Scientist: The surface this antibody Fv covers is mostly strands and loops, rich in acidic side chains, on a GreA/GreB family elongation factor from Pseudomonadota.

The target is: ASAVYFGAWFSVEDEDGSTHDYRIVGADETDAARGWISIDAPFARAALKRRVDDDFEVQTPQGLRRCVITRIEYSEPARAR

The starting design is: VH: DVQLQESGPGLVKPSQSLSLTCSVTGYSITQDYEWNWIRQFPGNKLEWMGYIRPSGKTKYNPSLKNRVSITRDTSKNQFFLKLNSVTAEDTARYYCTRIELFSAYWGQGTLVTVSA VL: DIVMTQSQKFMSTSVGDRVSITCKASQNVNSYLAWYQQKPGQSPKLLIYSASNRHTGVPDRFTGSGSGTDFTLTINNMKSEDLADYFCQQSSKRPLTFGAGTKLELK

Co-folded model of the target and the binder:
Amino acid sequence: ASAVYFGAWFSVEDEDGSTHDYRIVGADETDAARGWISIDAPFARAALKRRVDDDFEVQTPQGLRRCVITRIEYSEPARAR
Amino acid sequence: DVQLQESGPGLVKPSQSLSLTCSVTGYSITQDYEWNWIRQFPGNKLEWMGYIRPSGKTKYNPSLKNRVSITRDTSKNQFFLKLNSVTAEDTARYYCTRIELFSAYWGQGTLVTVSA
Amino acid sequence: DIVMTQSQKFMSTSVGDRVSITCKASQNVNSYLAWYQQKPGQSPKLLIYSASNRHTGVPDRFTGSGSGTDFTLTINNMKSEDLADYFCQQSSKRPLTFGAGTKLELK
Repeated sequence: ASAVYFGAWFSVEDEDGSTHDYRIVGADETDAARGWISIDAPFARAALKRRVDDDFEVQTPQGLRRCVITRIEYSEPARAR
Repeated sequence: DVQLQESGPGLVKPSQSLSLTCSVTGYSITQDYEWNWIRQFPGNKLEWMGYIRPSGKTKYNPSLKNRVSITRDTSKNQFFLKLNSVTAEDTARYYCTRIELFSAYWGQGTLVTVSA
Repeated sequence: DIVMTQSQKFMSTSVGDRVSITCKASQNVNSYLAWYQQKPGQSPKLLIYSASNRHTGVPDRFTGSGSGTDFTLTINNMKSEDLADYFCQQSSKRPLTFGAGTKLELK
């Protein structure tokens, strides 16, 4: 099964049922509106190497955020440009 | 290529249970993705019923008031819909789907009529 | 639940026209919005994902725009093969919800 690495497109589901879509990119390619987060960001670091159905927690200013990874894709050519 | 195909009885009597099978080829239902049931009523309204994840965990539409269950048989690469206590309002075309970030796969759908 | 509203159930148009189909969400869905095309006797087919990205194989005459609560599917240079129902779908929060659909008719 796929795991979250550089260039991954992935989705998480929060405890309230909200879904958030992300892409892990380099620090010079971030785009908050599109969910493109730096590989160096704390959220990305928490997600790295996780697989679909893995839970993880990330501390935020609003408190502890608990997420489950629900989708991981590399179908767009993340490395092909 | 991934293909999804619904099967099951097309006619169910009121108060009984509706049971459908989604047969998946070309991808393992235990590997990735959410595997959904979505129905389309007469008049075209679409309703998401729920999903099963690769781990076997499920989530359901609260509008179905715990009448729905989704299970699977991983050895046959199939997942199932059961809807209890059906009424005529459950008459619809039932689809199994895999909805992704960049794509979506829908079965052809199977019509289920609830009638005495 | 997030309610998705497509205010026009039917739209009449002509070949070559520019057609805009609208969809309004009852609360912010960011860009987690898809558009589907459904022709008679067929299952829905994905046209647009993430509000503005065309799915593979979708002609460039189809464009999606908007974010937040107000979304538009635009068909430039309408063709007879575009006769279909069109649905928006949000994936911001479960349960996933759909608009009631807009049926395009050719004159």

Colleague: Every structure and outcome here is computed, with no measured affinity behind it. H: and L: mark the binder's heavy and light chains, target residues have no prefix, and numbering is sequential along each chain. Each candidate is built on and compared with the reference, the best design so far.

Scientist: Give me a call on H:Arg53Lys: keep, cut, or indifferent?

Colleague: Cut; predicted binding worsens sharply. This CDR-H2 arginine forms a salt bridge with Asp53 and lies against Val68. Lysine keeps the charge but yields no reliable pose, suggesting that arginine's reach or broad tip matters.

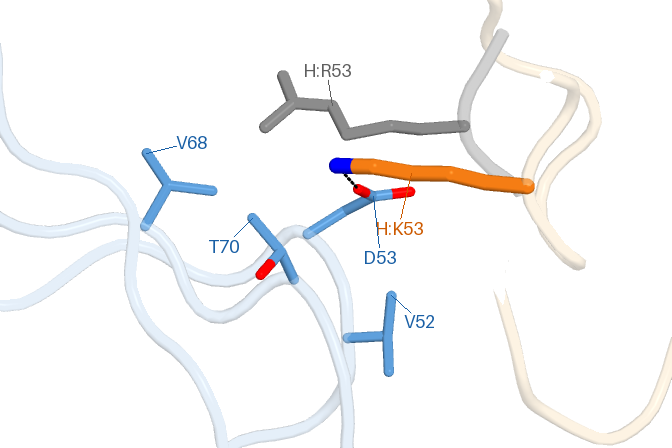
H:Arg53Lys near Asp53 and Val68, with the old side chain gray, the new one orange and target residues blue. Here and below, any dashes link polar atoms that lie close in one sampled model; some don't hold up in repeat predictions, and the text doesn't count them.

Scientist: Evaluate the effect of H:Pro54Trp with H:Leu101Arg.

Colleague: Predicted affinity drops steeply. The CDR-H2 proline touches Val52, and the CDR-H3 leucine meets Trp9, Asp21, Arg71 and Glu73. The candidate cannot be placed confidently, and either substitution could be responsible.

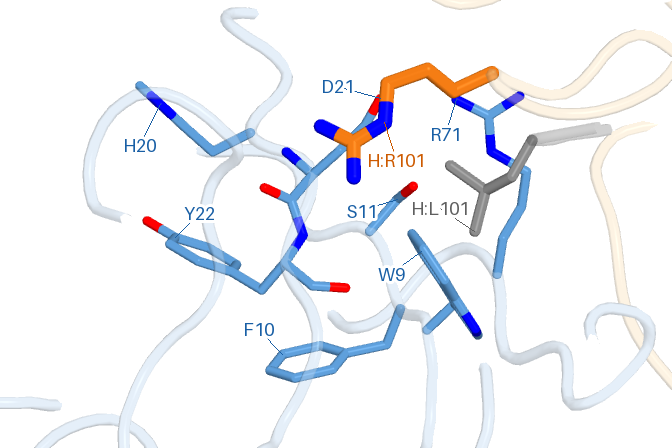
H:Leu101Arg laid onto the earlier design's pose, near Trp9, Asp21 and Arg71.

Scientist: How does H:Arg53His compare with the reference?

Colleague: It is predicted to fall short, with an uncertain pose. Shorter and mostly neutral, histidine probably cannot replace the salt bridge to Asp53.

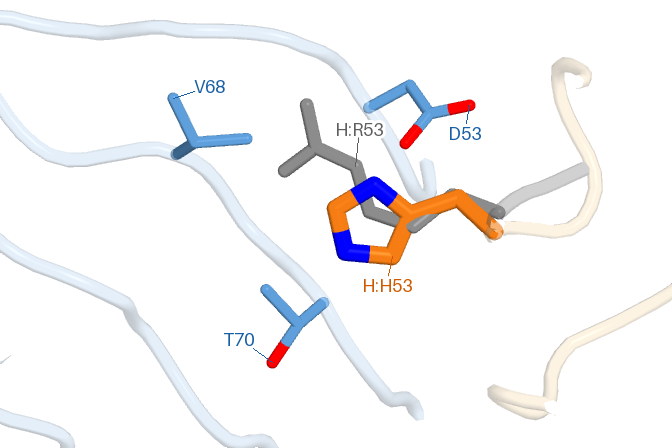
H:Arg53His beside Asp53, Val68 and Thr70.

Scientist: What's the verdict on H:Asp32Leu?

Colleague: Unfavourable, with weaker predicted binding. This CDR-H1 aspartate only grazes Ala1, Ser2 and Val52, and leucine gives no dependable pose, so contacts don't explain the loss.

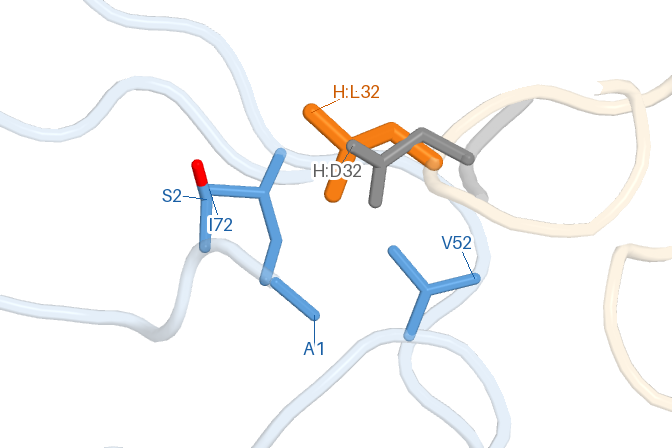
H:Asp32Leu near Ala1, Ser2 and Val52.

Scientist: Keep or cut H:Asp32Glu with L:Arg94Asn?

Colleague: Cut; modelled binding worsens. In CDR-L3, L:Arg94 pairs with Glu13 and hydrogen-bonds to Thr19 and, backbone to backbone, Gly17. Losing its charge may hurt, but the new pose is unresolved and neither substitution is isolated.

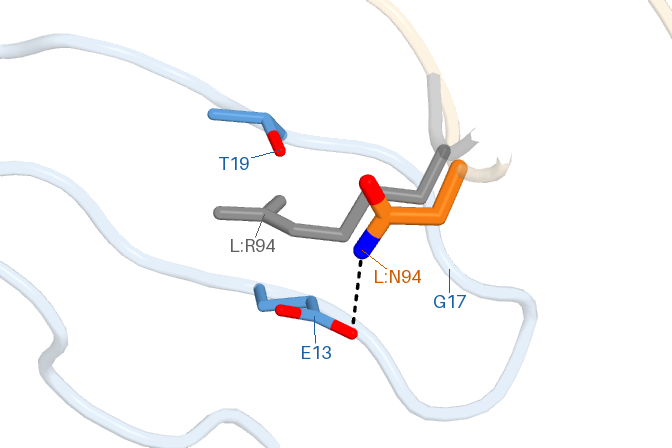
L:Arg94Asn beside Glu13, Gly17 and Thr19.

Scientist: What does H:Pro54Met do to affinity?

Colleague: Computed affinity decreases greatly. Proline rests on Val52, while methionine gives no trustworthy placement. The rigid ring may shape the loop that presents H:Arg53 and H:Ser55 to Asp53, which would also fit the tryptophan candidate.

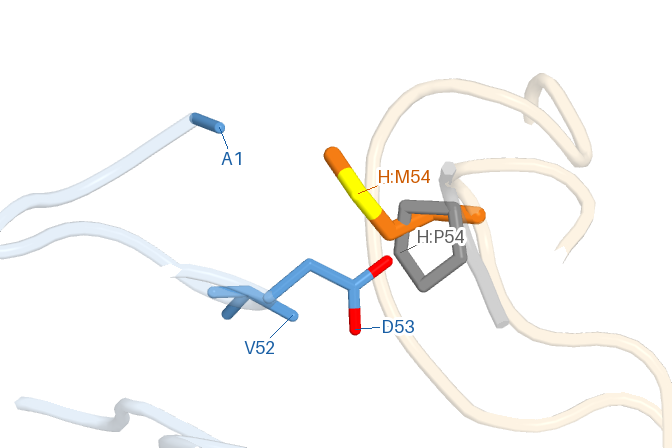
H:Pro54Met near Ala1, Val52 and Asp53.

Scientist: How does H:Tyr51Phe with L:Tyr49Asn compare?

Colleague: It closely matches the reference in predicted affinity. CDR-H2 loses a hydrogen bond to Glu13, and the light framework loses a glancing contact with Glu76. Changes elsewhere, including an H:Asp32 hydrogen bond to Ser2, may compensate. The starting design remains the reference.

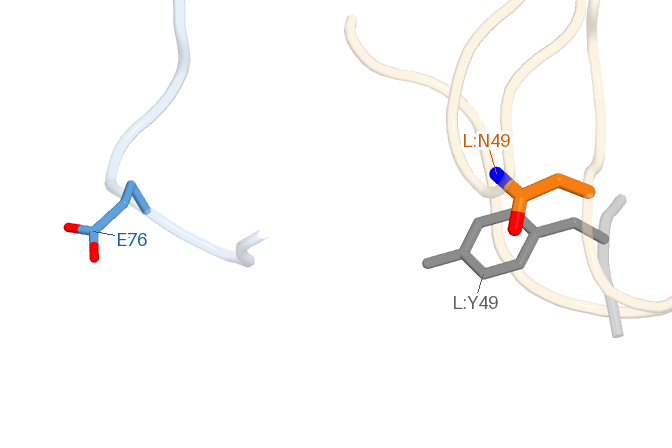
L:Tyr49Asn near Glu76.

Scientist: Your verdict on H:Phe102Asn?

Colleague: Favourable: predicted binding improves, and this becomes the reference. The CDR-H3 phenylalanine lies against Trp9, Glu73 and Glu76, whereas asparagine makes no lasting contact. The pose shifts: H:Tyr51 settles against Glu13, H:Lys57 hydrogen-bonds to the Asp53 backbone and H:Leu101 meets Arg79, while L:Tyr32 leaves Asp21. Removing the ring may let the whole binder sit better.

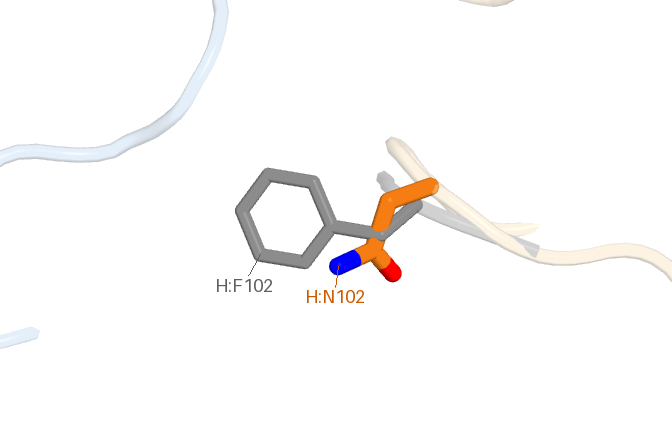
H:Phe102Asn, with the old binder laid onto the new pose and no target residue close enough to draw.

Scientist: Give me a call on H:Asp32Gly.

Colleague: Cut; expected binding worsens. Aspartate merely brushes Val52, and glycine holds no contact. L:Tyr32 regains packing with Asp21, but H:Ser55 packing and the H:Lys57 hydrogen bond at Asp53 disappear. Added flexibility might unsettle the neighbouring loop.

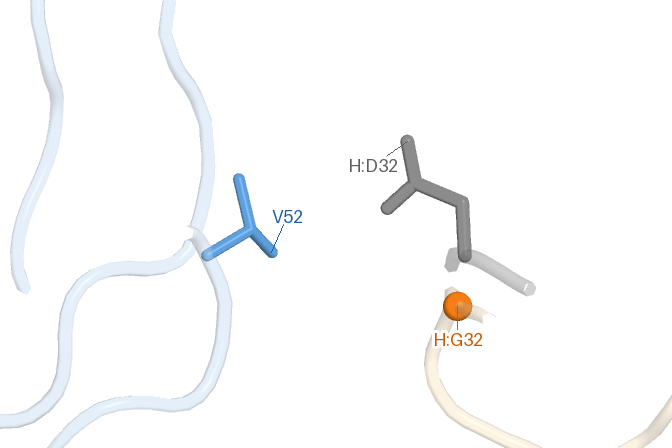
H:Asp32Gly near Val52.

Scientist: Evaluate H:Leu101Asp.

Colleague: Predicted affinity increases, so it carries forward. Leucine simply leans on Arg79; aspartate keeps that contact and forms salt bridges with Arg71 and Arg79. A carboxylate appears to suit this basic patch on an otherwise acidic surface.

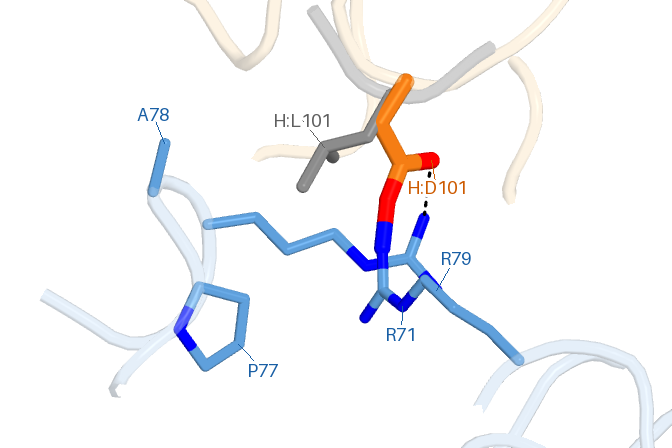
H:Leu101Asp beside Arg71 and Arg79.

Scientist: How does H:Lys57His stand against that reference?

Colleague: It falls short in the prediction. This CDR-H2 lysine reaches the Asp53 backbone and Val68, while histidine engages neither steadily. Length and positive charge probably both help here.

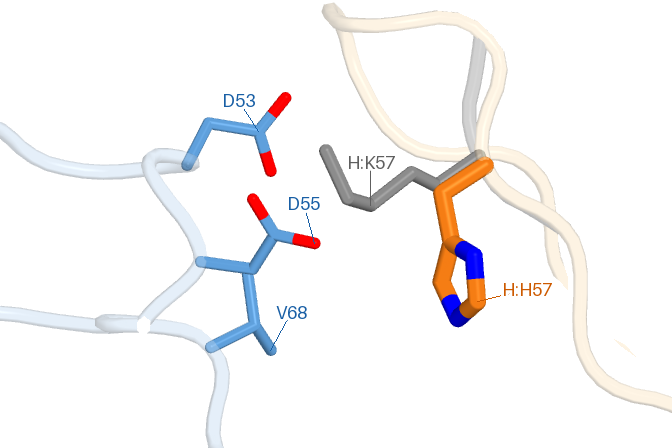
H:Lys57His near Asp53, Asp55 and Val68.

Scientist: What's the verdict on L:Tyr32Phe?

Colleague: Neutral. Modelled binding is about the same, so tyrosine stays. Either ring in CDR-L1 rests against Thr19 and Arg79. The hydrogen bond to Asp21 goes and seems dispensable, though a new one from H:Arg53 to the Thr70 backbone may offset it.

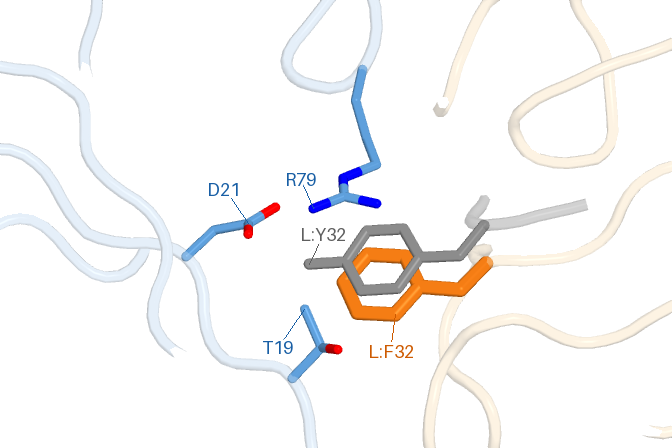
L:Tyr32Phe beside Thr19, Asp21 and Arg79.

Scientist: H:Tyr51Arg with H:Lys59Thr: keep, cut, or indifferent?

Colleague: Cut; predicted binding worsens. Arginine replaces tyrosine's hydrogen bond and packing at Glu13 with a salt bridge. Threonine, also in CDR-H2, gives up lysine's salt bridge to Glu13 and hydrogen bond to the Glu15 backbone, and L:Arg94 loses its Glu13 bridge too. The original network seems preferable, though neither substitution can be blamed alone.

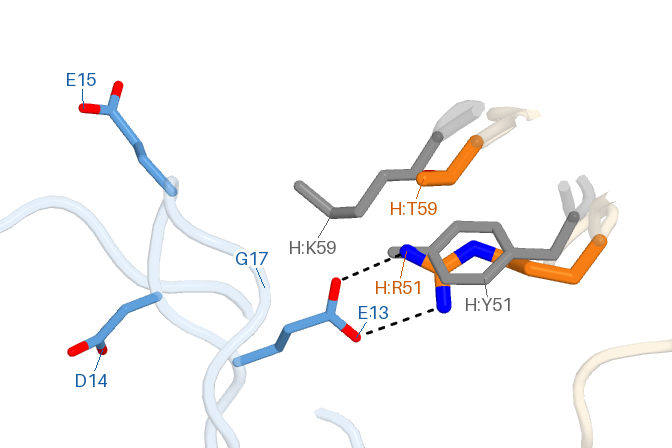
H:Lys59Thr and H:Tyr51Arg around Glu13 and Glu15.

Scientist: Evaluate H:Glu34Phe together with H:Glu100Asp.

Colleague: Computed affinity increases greatly, and both carry forward. In CDR-H1, glutamate sits near the like-charged Glu13, whereas phenylalanine fits against Val68 and Thr70. H:Arg53 gains a salt bridge to Asp55 and a hydrogen bond to the Asp53 backbone, although some other CDR-H2 contacts go. Neither acid at H:100 in CDR-H3 touches the target consistently. Trading repulsion for packing is a plausible explanation, but the credit belongs to the pair.

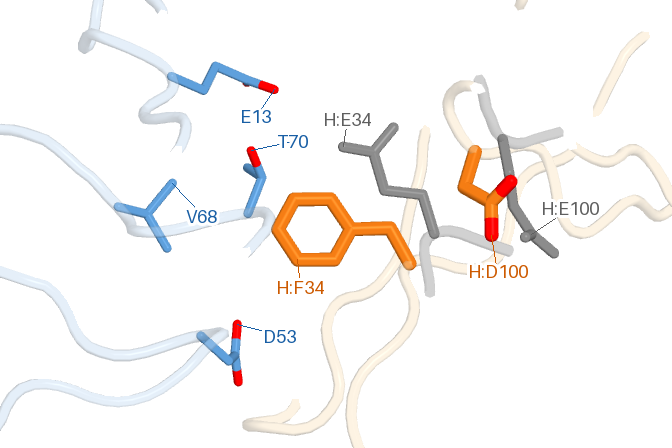
H:Glu34Phe and H:Glu100Asp with Glu13, Asp53, Val68 and Thr70.

Scientist: How does L:Ser50Thr compare?

Colleague: It is predicted to match the reference closely, so serine stays. Both contact Ala78 and Arg79 from CDR-L2, and the extra methyl adds nothing evident.

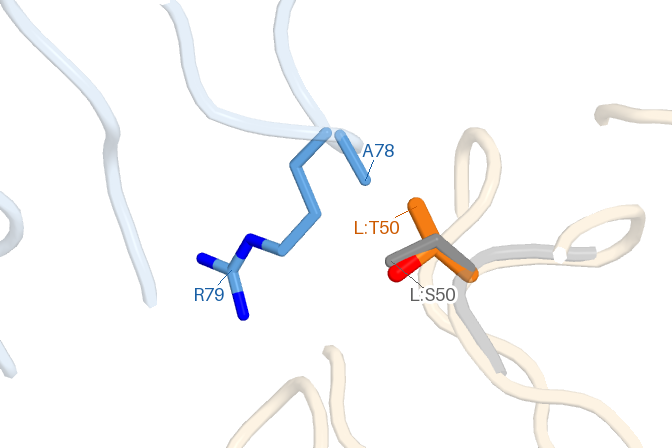
L:Ser50Thr beside Ala78 and Arg79.

Scientist: Your verdict on H:Asp32Gln with L:Tyr32Phe?

Colleague: Neutral, with expected binding essentially unchanged, so neither is adopted. Glutamine touches Val52 as aspartate now does. Phenylalanine again keeps Thr19 and Arg79 while losing the Asp21 hydrogen bond.

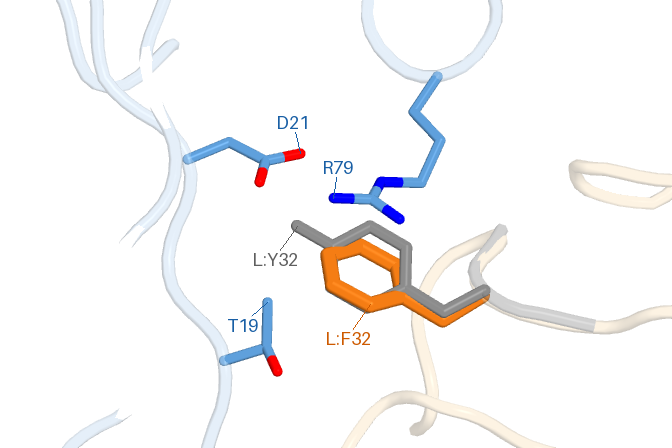
L:Tyr32Phe near Thr19, Asp21 and Arg79.

Scientist: Which design is best overall?

Colleague: The one carrying H:Glu34Phe, H:Glu100Asp, H:Leu101Asp and H:Phe102Asn. Its predicted binding is far better than the starting design's, and its interface is confidently modelled.

Its sequence is: VH: DVQLQESGPGLVKPSQSLSLTCSVTGYSITQDYFWNWIRQFPGNKLEWMGYIRPSGKTKYNPSLKNRVSITRDTSKNQFFLKLNSVTAEDTARYYCTRIDDNSAYWGQGTLVTVSA VL: DIVMTQSQKFMSTSVGDRVSITCKASQNVNSYLAWYQQKPGQSPKLLIYSASNRHTGVPDRFTGSGSGTDFTLTINNMKSEDLADYFCQQSSKRPLTFGAGTKLELK

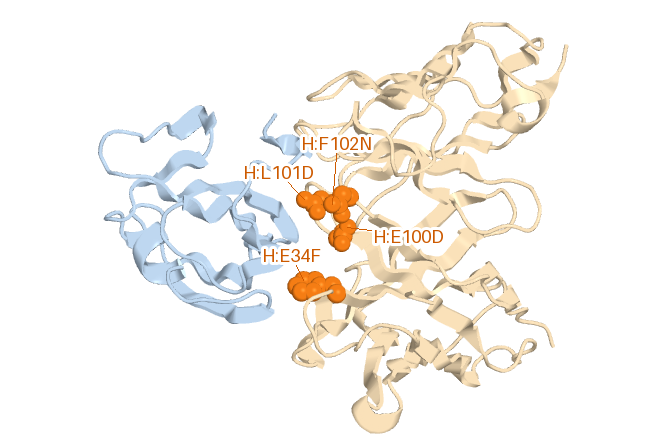
The whole final complex, with the target pale blue, the binder pale orange and side chains that differ from the start as orange spheres.

Scientist: What does this target want from a binder?

Colleague: The predictions favour matching charge patch by patch. Asp53 and Asp55 take H:Arg53 and H:Lys57, supported by H:Pro54 and hydrogen bonds from H:Ser55. Glu13 takes H:Lys59 and L:Arg94, while Arg71 and Arg79 prefer an acid at H:101. They also favour small, polar asparagine over phenylalanine at H:102, and an aromatic H:Phe34 against Val68 and Thr70, seen only alongside H:Asp100. Either tyrosine or phenylalanine serves at L:32. They argue against shortening the basic side chains at H:53 and H:57, replacing the proline, rearranging the charges around Glu13, or putting leucine or glycine at H:32.